The binder covers a mostly helical surface of a DNA-binding transcriptional activator from Ferrovum sp., bordered by a loop and short strands. It is an 89-residue minibinder that meets this surface mainly with its third and fourth helices. Nothing here was assayed: structures and effects on binding are all model predictions.

Target: MDNHKTGLQLAVGSRLIKLSRLYRREIDHRLTVFGVSDATAVPVMLIGRLGGGTRQVALAEEMGVEGPSLVRLLDQLSHAGLIERRDDPTDRRAKTVHLTPVGMNLAHKIDLAMIEIRNDLFAGVADADMAACIRVFDLLGKNLHKPPMHGPEEEK

Starting binder: MSLEELREKLREAVEKAEERIGSFKSPEEMMEFVASVFASLVEGKELTPQEREALEIYLRYLGQFANLLARRGGRATPEEAIEFLKALL

Backbone model:
């Protein structure tokens, strides 16, 4: 029995859950200076990084959210004057998302602020350790997309 | 170079554009001038990875602003465009 390996699995799983919440809360706290809600700031920055004309489907995938949740968020951003949605001229069935000038200014400032926030949060973390974390997360992500195995079905 | 020094060089490029704002035929021409001066001010400087990322962010949004303004069919003036650009600083 390998109690060391079990302990590592439990510790990684526990930290993943806890740190996801704490990290998100800390980012939201540091971005309050821009006068926007936490639910607004990161999507606006992300739209800015992806560039003008990003399709809603691609944005939903990048954010890891379902389509209806994205639509509600985009409605909120549009009412705040930060984005516009347009029919895609190359595919009339698709809508694309565009930052307004105000939205671009906000996205730009948030994007720059994230450089310093990340520098603070990852202080003292070696590059090799960050690379190892990425490999672990990628493999866990692949395992999460696999169908679960069941006893009787394993024999087919 | 620090991130604040990089921002000050962008501010300097914007100020140079503002000094000759009447000479630009379009907001795109003004934005290209700003990008050119900014690149010149950082040319040959050793940049940390953070500074490199910040420079790429500045240049990306300068390009996006120029493209947005061009799509307005010349309705925006260089003067209006430079006010949006100053808000980045």
């Amino acid at each position: 029995m390998d109690n060391h390996k079990t302990g590592l699995q439990l510790a990684v799983g526990s930290r993943l859950i806890k740190l996801s919440r704490l990290y998100r809360r800390e980012i939201d706290h540091r971005l309050t200076v821009f006068g926007v809600s936490d639910a607004t700031a990161v999507p606006v920055m992300l739209i800015g990084r992806l560039g003008g004309g990003t399709r809603q489907v691609a944005l939903a995938e990048e954010m890891g959210v379902e389509g209806p949740s994205l639509v509600r968020l985009l409605d909120q951003l549009s009412h705040a004057g930060l984005i516009e949605r347009r029919d895609d001229p190359t595919d009339r069935r698709a809508k694309t998302v565009h930052l307004t000038p105000v939205g671009m200014n906000l996205a730009h400032k948030i994007d720059l602020a994230m450089i310093e926030i990340r520098n603070d949060l990852f202080a003292g973390v070696a590059d090799a350790d960050m690379a190892a974390c990425i490999r672990v997360f990628d493999l866990l992500g692949k395992n999460l997309h696999k169908p679960p195995m069941h006893g009787p079905e394993e024999e087919k | 170079m620090s991130l604040e020094e990089l921002r000050e060089k962008l501010r300097e490029a914007v100020e140079k554009a503002e000094e000759r704002i009447g000479s630009f035929k379009s907001p795109e021409e003004m934005m290209e001038f700003v990008a050119s001066v900014f690149a010149s001010l950082v040319e040959g400087k050793e940049l940390t990875p953070q500074e490199r990322e910040a420079l790429e962010i500045y240049l990306r949004y300068l390009g996006q602003f120029a493209n947005l303004l061009a799509r307005r069919g010349g309705r925006a003036t260089p003067e209006e465009a430079i006010e949006f650009l100053k808000a980045l600083l």

Every mutation is in the binder. Each variant is built on and compared with the template, the best design so far.

Q: What's I57M likely to do to binding?

A: Likely diminish it greatly. I57, on helix 3, rests against the target's D111, L112 and I115. With methionine, no reliable complex is predicted, perhaps because the longer side chain cannot fit there. The template keeps I57.

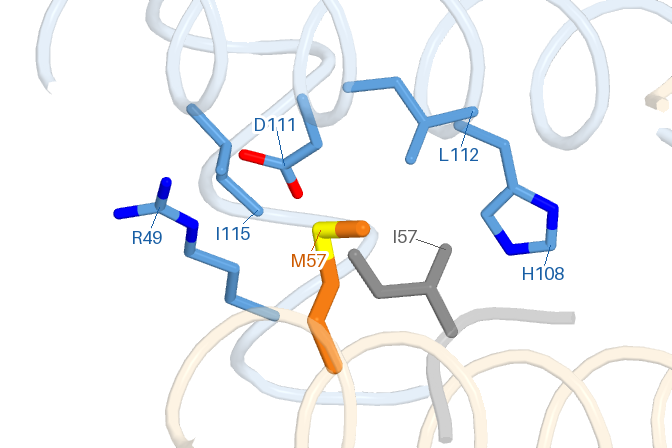
I57M near the target's R49, H108, D111, L112 and I115, with the old side chain gray, the new one orange and target residues blue. Only one of the repeated predictions is pictured each time, with dashes for its possible hydrogen bonds; the text counts only contacts that most of the models share.

Q: Does Q50M weaken predicted binding?

A: No, binding looks unaffected. Q50, on helix 3, lies against the target's I115 and N119. Methionine keeps both and adds E116, but the greasier side chain brings no evident benefit, and the template stays.

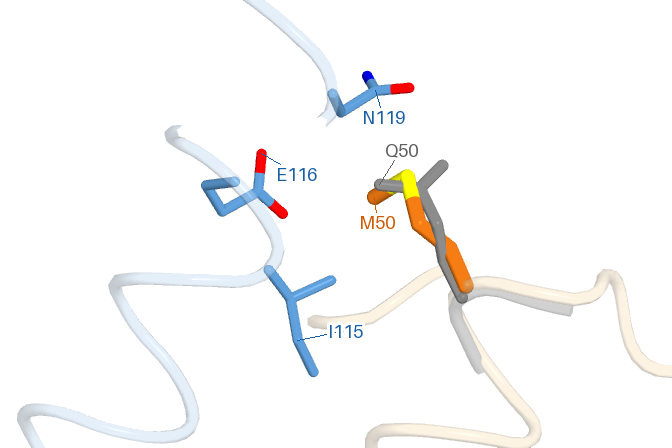
Q50M near the target's I115, E116 and N119.

Q: Is Q50Y+F65W a predicted upgrade?

A: No, more of a sidegrade. Y50 hydrogen-bonds to the target's N119 but gives up I115. Further along helix 3, F65 touches the target's M104, and the larger tryptophan also reaches P101 and N105. The mutations may each be neutral or may offset one another. Neither is kept.

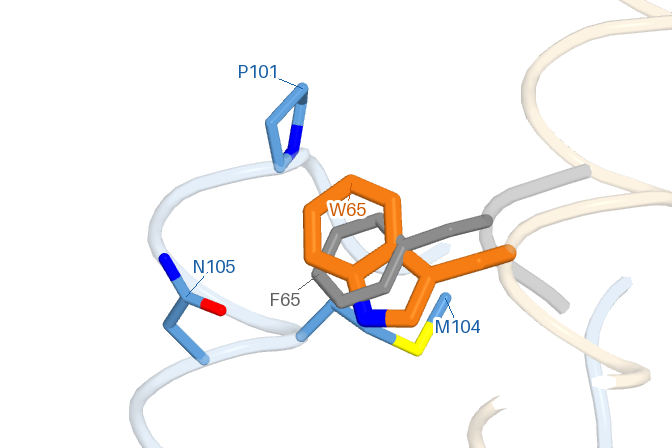
F65W near the target's P101, M104 and N105.

Q: Does R72V reduce how well the binder is expected to hold onto the target?

A: Yes, the expected hold is greatly reduced. R72, on helix 3, only grazes the target's P101, yet with valine the model cannot place the binder with confidence. So faint a contact does not explain this, though valine's poor fit to helices could contribute. R72 stays.

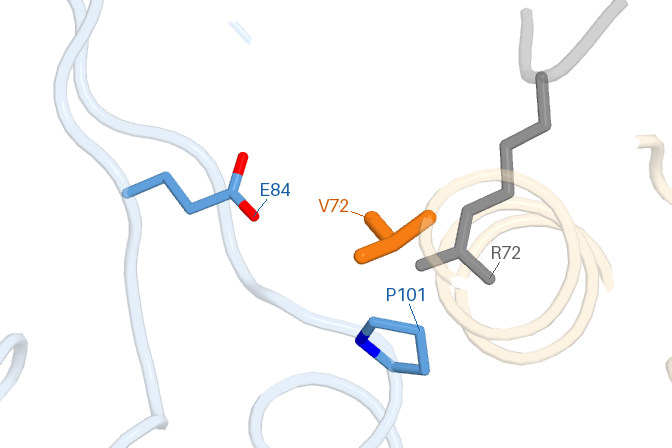
R72V, laid onto the template's pose, near the target's E84 and P101.

Q: Does Q64M reduce the binder's predicted affinity for the target?

A: No, it raises it. Q64, on helix 3, hydrogen-bonds to the backbone of the target's G48 and touches M104. Methionine trades that bond for nonpolar contact with G48 and G51, keeping M104. Glycines have no side chain, so they plausibly leave a hollow that a flexible, hydrophobic residue can fill. The backbone of the binder's A87 also gains a hydrogen bond to the target's N105. Q64M enters the template.

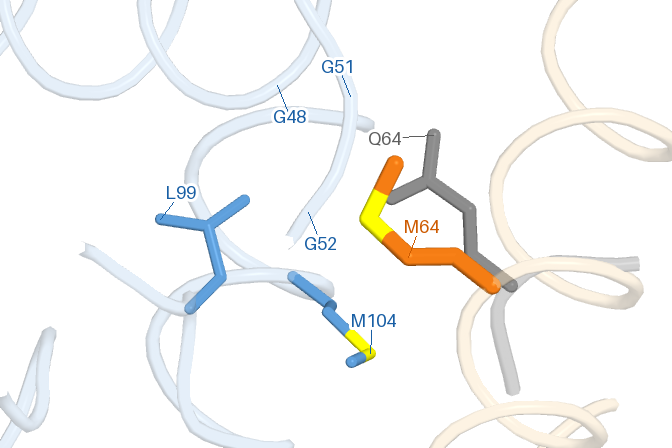
Q64M near the target's G48, G51, G52, L99 and M104.

Q: What's L68E likely to do to binding?

A: Likely enhance it. L68, on helix 3, sits against the target's P101 and M104. Glutamate leaves them and forms a salt bridge with the target's R86, despite also lying near the negative E84. The binder's R71 now leans on R86 too, and the new acid may ease the repulsion between these arginines. L68E is carried forward.

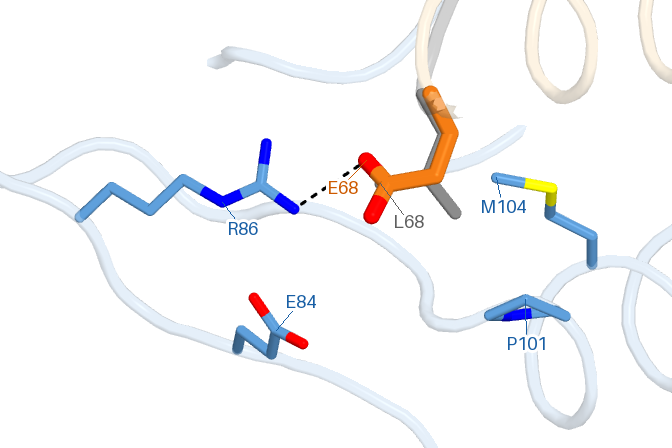
L68E near the target's E84, R86, P101 and M104.

Q: Does Y61H+M64I weaken predicted binding?

A: Yes, severely. In the template, Y61 on helix 3 spans the target's G48, M104, A107 and H108 and hydrogen-bonds to D111, while M64 covers G48, G51 and M104. The variant yields no trustworthy complex. A smaller ring and a shorter, branched side chain may leave this patch underfilled, but the pair cannot show which matters more. Both are dropped.

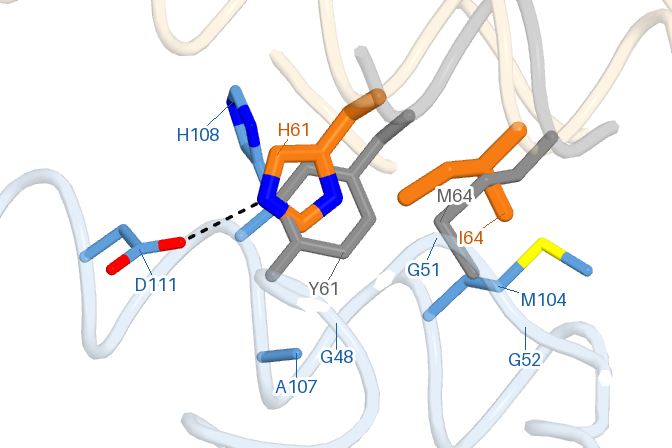
Y61H+M64I near the target's G48, G51, G52, M104, A107, H108 and D111.

Q: Is Q50M+I57S a predicted upgrade?

A: Yes, an upgrade. Serine at 57 gives up isoleucine's contacts with the target's L112 and I115, stays against D111, and hydrogen-bonds to H108 and D111. M50 touches N119 as well as I115. Elsewhere, the binder's Y58 loses L112, and its R60 comes near the target's like-charged R49.

Q50M made little difference on an earlier template, so serine is the likelier cause, though it is never tried alone. A tight site with polar neighbours would account for both this result and I57M. Both mutations join the template.

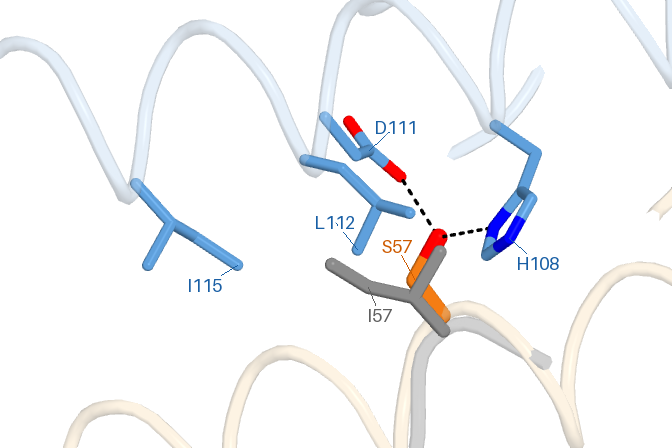
I57S near the target's H108, D111, L112 and I115.

Q: Does M64L+F84L reduce how well the binder is expected to hold onto the target?

A: Yes, the expected hold is reduced. M64 by now reaches the target's L99 as well as G48, G51 and M104, whereas leucine keeps only G51 and M104. F84, on helix 4, covers the target's P101, M104 and N105, but L84 makes no lasting contact. The binder's L88 also shifts from H108 to M104. Either mutation could be responsible, and neither is kept.

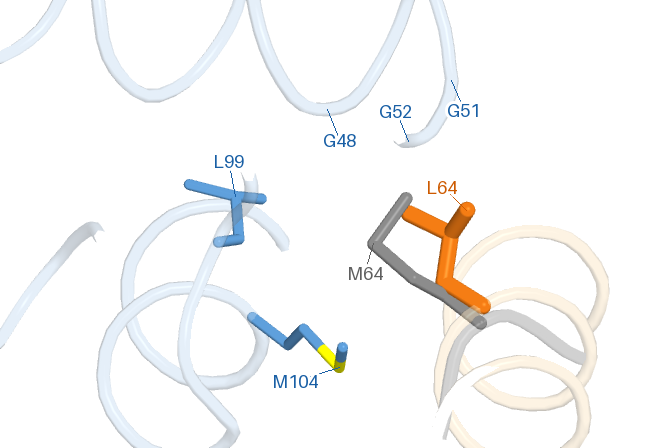
M64L near the target's G48, G51, G52, L99 and M104.

Q: Does F84L alone reduce the binder's predicted affinity for the target?

A: Yes, it reduces it. Position 84 again loses the target's P101, M104 and N105, and the binder's L88 makes the same shift. Leucine is hydrophobic but apparently lacks the ring's reach. F84L could therefore account for the previous result, leaving the effect of M64L unresolved. F84 stays.

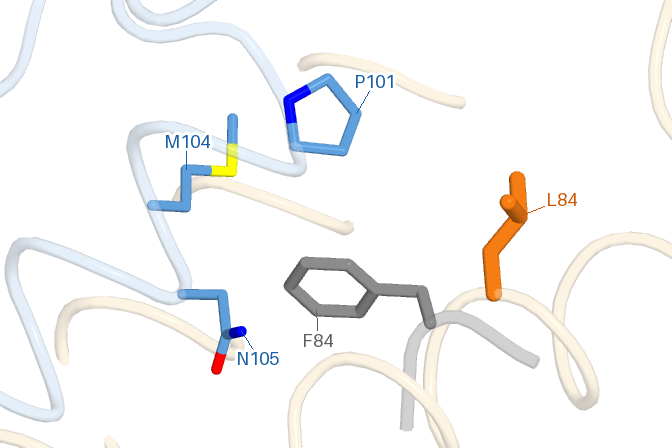
F84L near the target's P101, M104 and N105.

Q: What's E68Y likely to do to binding?

A: Likely nothing. Tyrosine gives up the salt bridge to the target's R86 and settles against P101 and M104, so the bridge seems replaceable. The original leucine touched those same residues yet fared worse than glutamate, a difference the contacts do not explain. The template keeps E68.

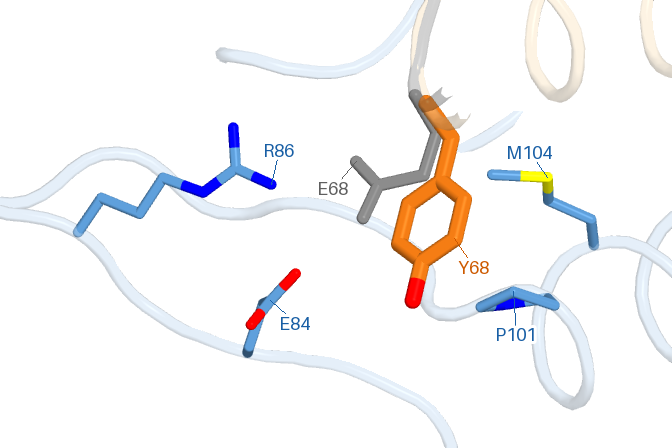
E68Y near the target's E84, R86, P101 and M104.

Q: Does L3F+A54L weaken predicted binding?

A: Yes, it does. L3, on helix 1, meets the target's E116, and phenylalanine adds I115. A54, on helix 3, just brushes the target's L112 and I115, while leucine presses against L112. The extra bulk may crowd this end of the interface, though neither mutation can be singled out. Both are dropped.

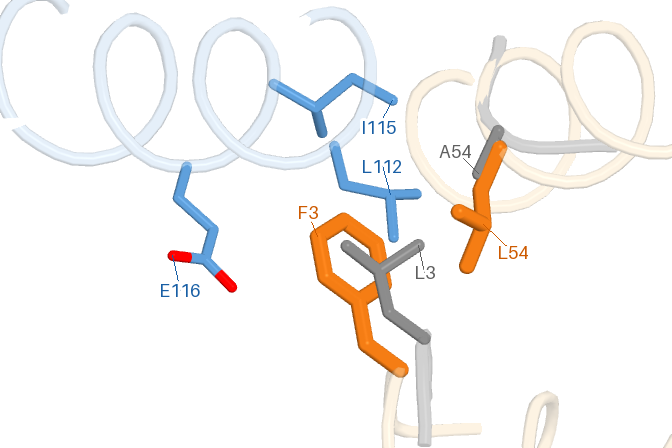
L3F+A54L near the target's L112, I115 and E116.

Q: Is F65L+L89K a predicted upgrade?

A: No, a downgrade. L65 touches the target's P101 and M104, as F65 does, but the binder's F84 loses M104. L89, at the binder's C-terminus, skims the target's K109, and lysine there has no stable contact. Losing a ring that may support F84 could be the cause, as could bringing positive charge toward K109. The template is unchanged.

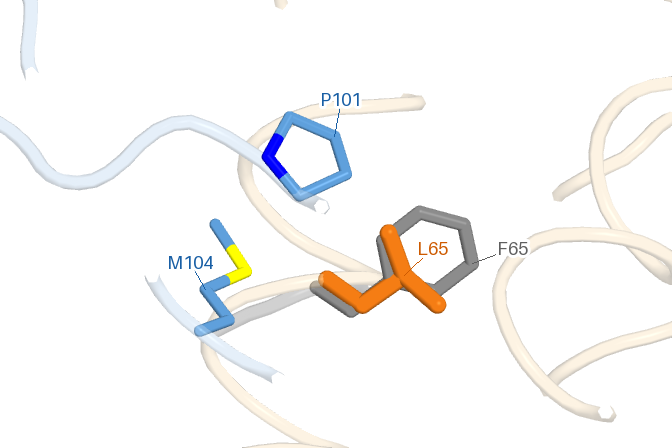
F65L near the target's P101 and M104.

Q: Does M64I reduce how well the binder is expected to hold onto the target?

A: Yes, the expected hold is reduced. Isoleucine keeps the target's G48, G51 and M104 but falls short of L99, suggesting that methionine's unbranched length matters. The setback is milder than with Y61H+M64I, which hints that Y61H did harm too, although the templates differ. M64 stays.

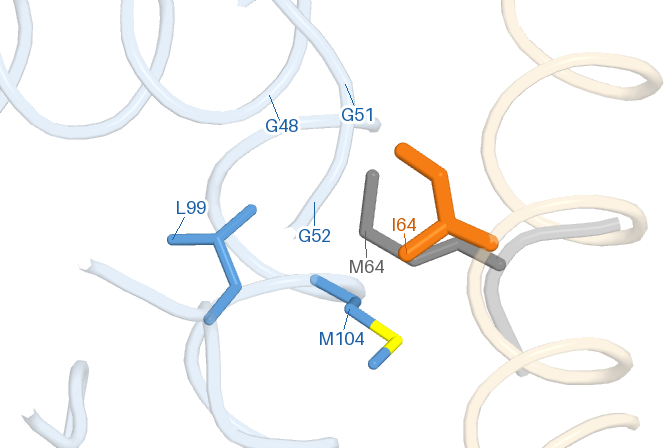
M64I near the target's G48, G51, G52, L99 and M104.

Q: Does Y58Q reduce the binder's predicted affinity for the target?

A: Yes, it reduces it sharply. Both tyrosine and glutamine at this helix 3 position touch the target's H108, so the contacts alone give no explanation. The aromatic ring may fit the histidine more snugly or brace the binder's own fold. Y58 stays.

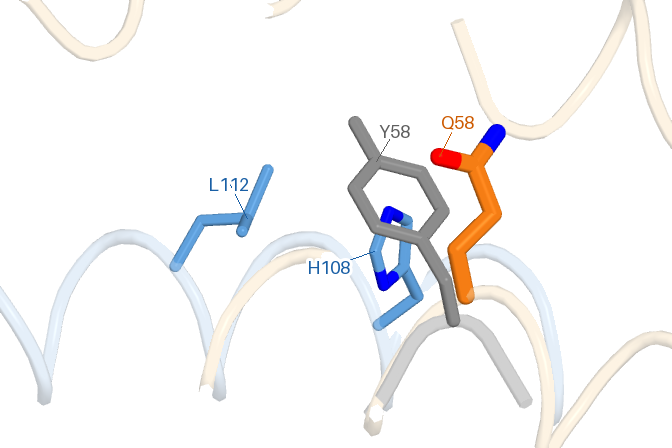
Y58Q near the target's H108 and L112.

Q: What's L89F likely to do to binding?

A: Likely nothing. Like leucine, phenylalanine makes only glancing contact with the target's K109, so the ring seems to find little to cover. A backbone hydrogen bond from the binder's A87 to the target's N105 appears without evident benefit. L89 stays.

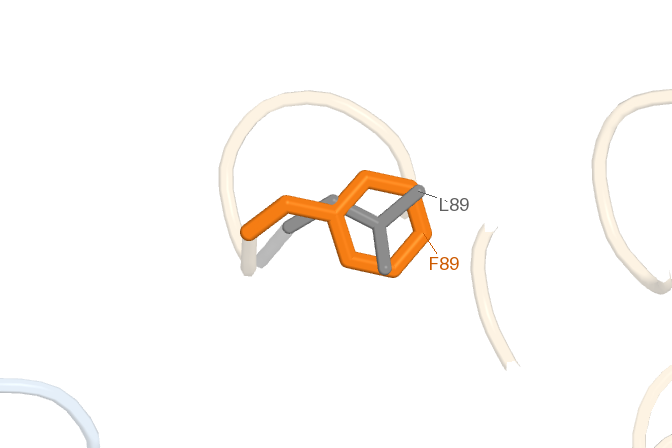
L89F, with no target residue close enough to be drawn.

The best design overall carries Q50M+I57S+M64 in place of Q64, together with L68E. It is predicted to bind far better than the starting binder, and its interface is modelled with confidence.

Final binder: MSLEELREKLREAVEKAEERIGSFKSPEEMMEFVASVFASLVEGKELTPMEREALESYLRYLGMFANELARRGGRATPEEAIEFLKALL

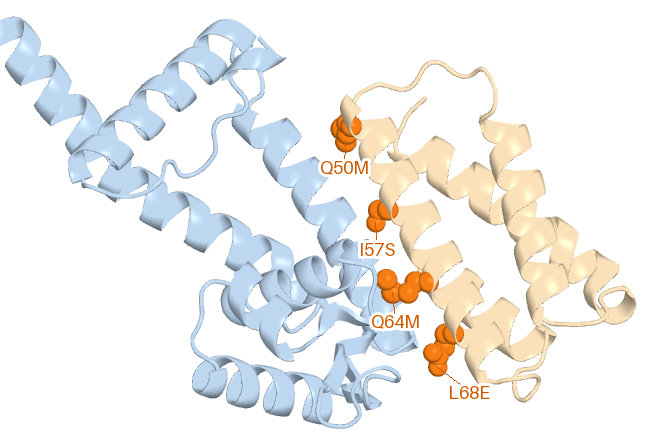
The whole final complex, with the target pale blue, the binder pale orange and the side chains that differ from the start as orange spheres.

The predictions favor a binder whose helix 3 lies along the target's helix from P101 to N119, with nonpolar coverage around M104. They favor methionine at binder position 64, reaching across the target's G48 and G51 to L99, and phenylalanine at 84, over P101, M104 and N105. Tyrosine at 58 is favored against the target's H108. The binder's Y61 and F65 also look worth keeping, on the weaker evidence of paired mutations.

Beside the target's H108 and D111, position 57 appears to want a small hydrogen-bonding residue such as serine. The binder's E53 pairs with the target's R49 and R118, and its R60 with D111, though neither position is varied here. Position 68 accepts glutamate facing R86 or tyrosine facing P101 and M104, and position 50 looks tolerant.

The predictions argue against methionine at 57, glutamine at 58, isoleucine at 64, valine at 72 and leucine at 84, and against enlarging positions 3 and 54 together.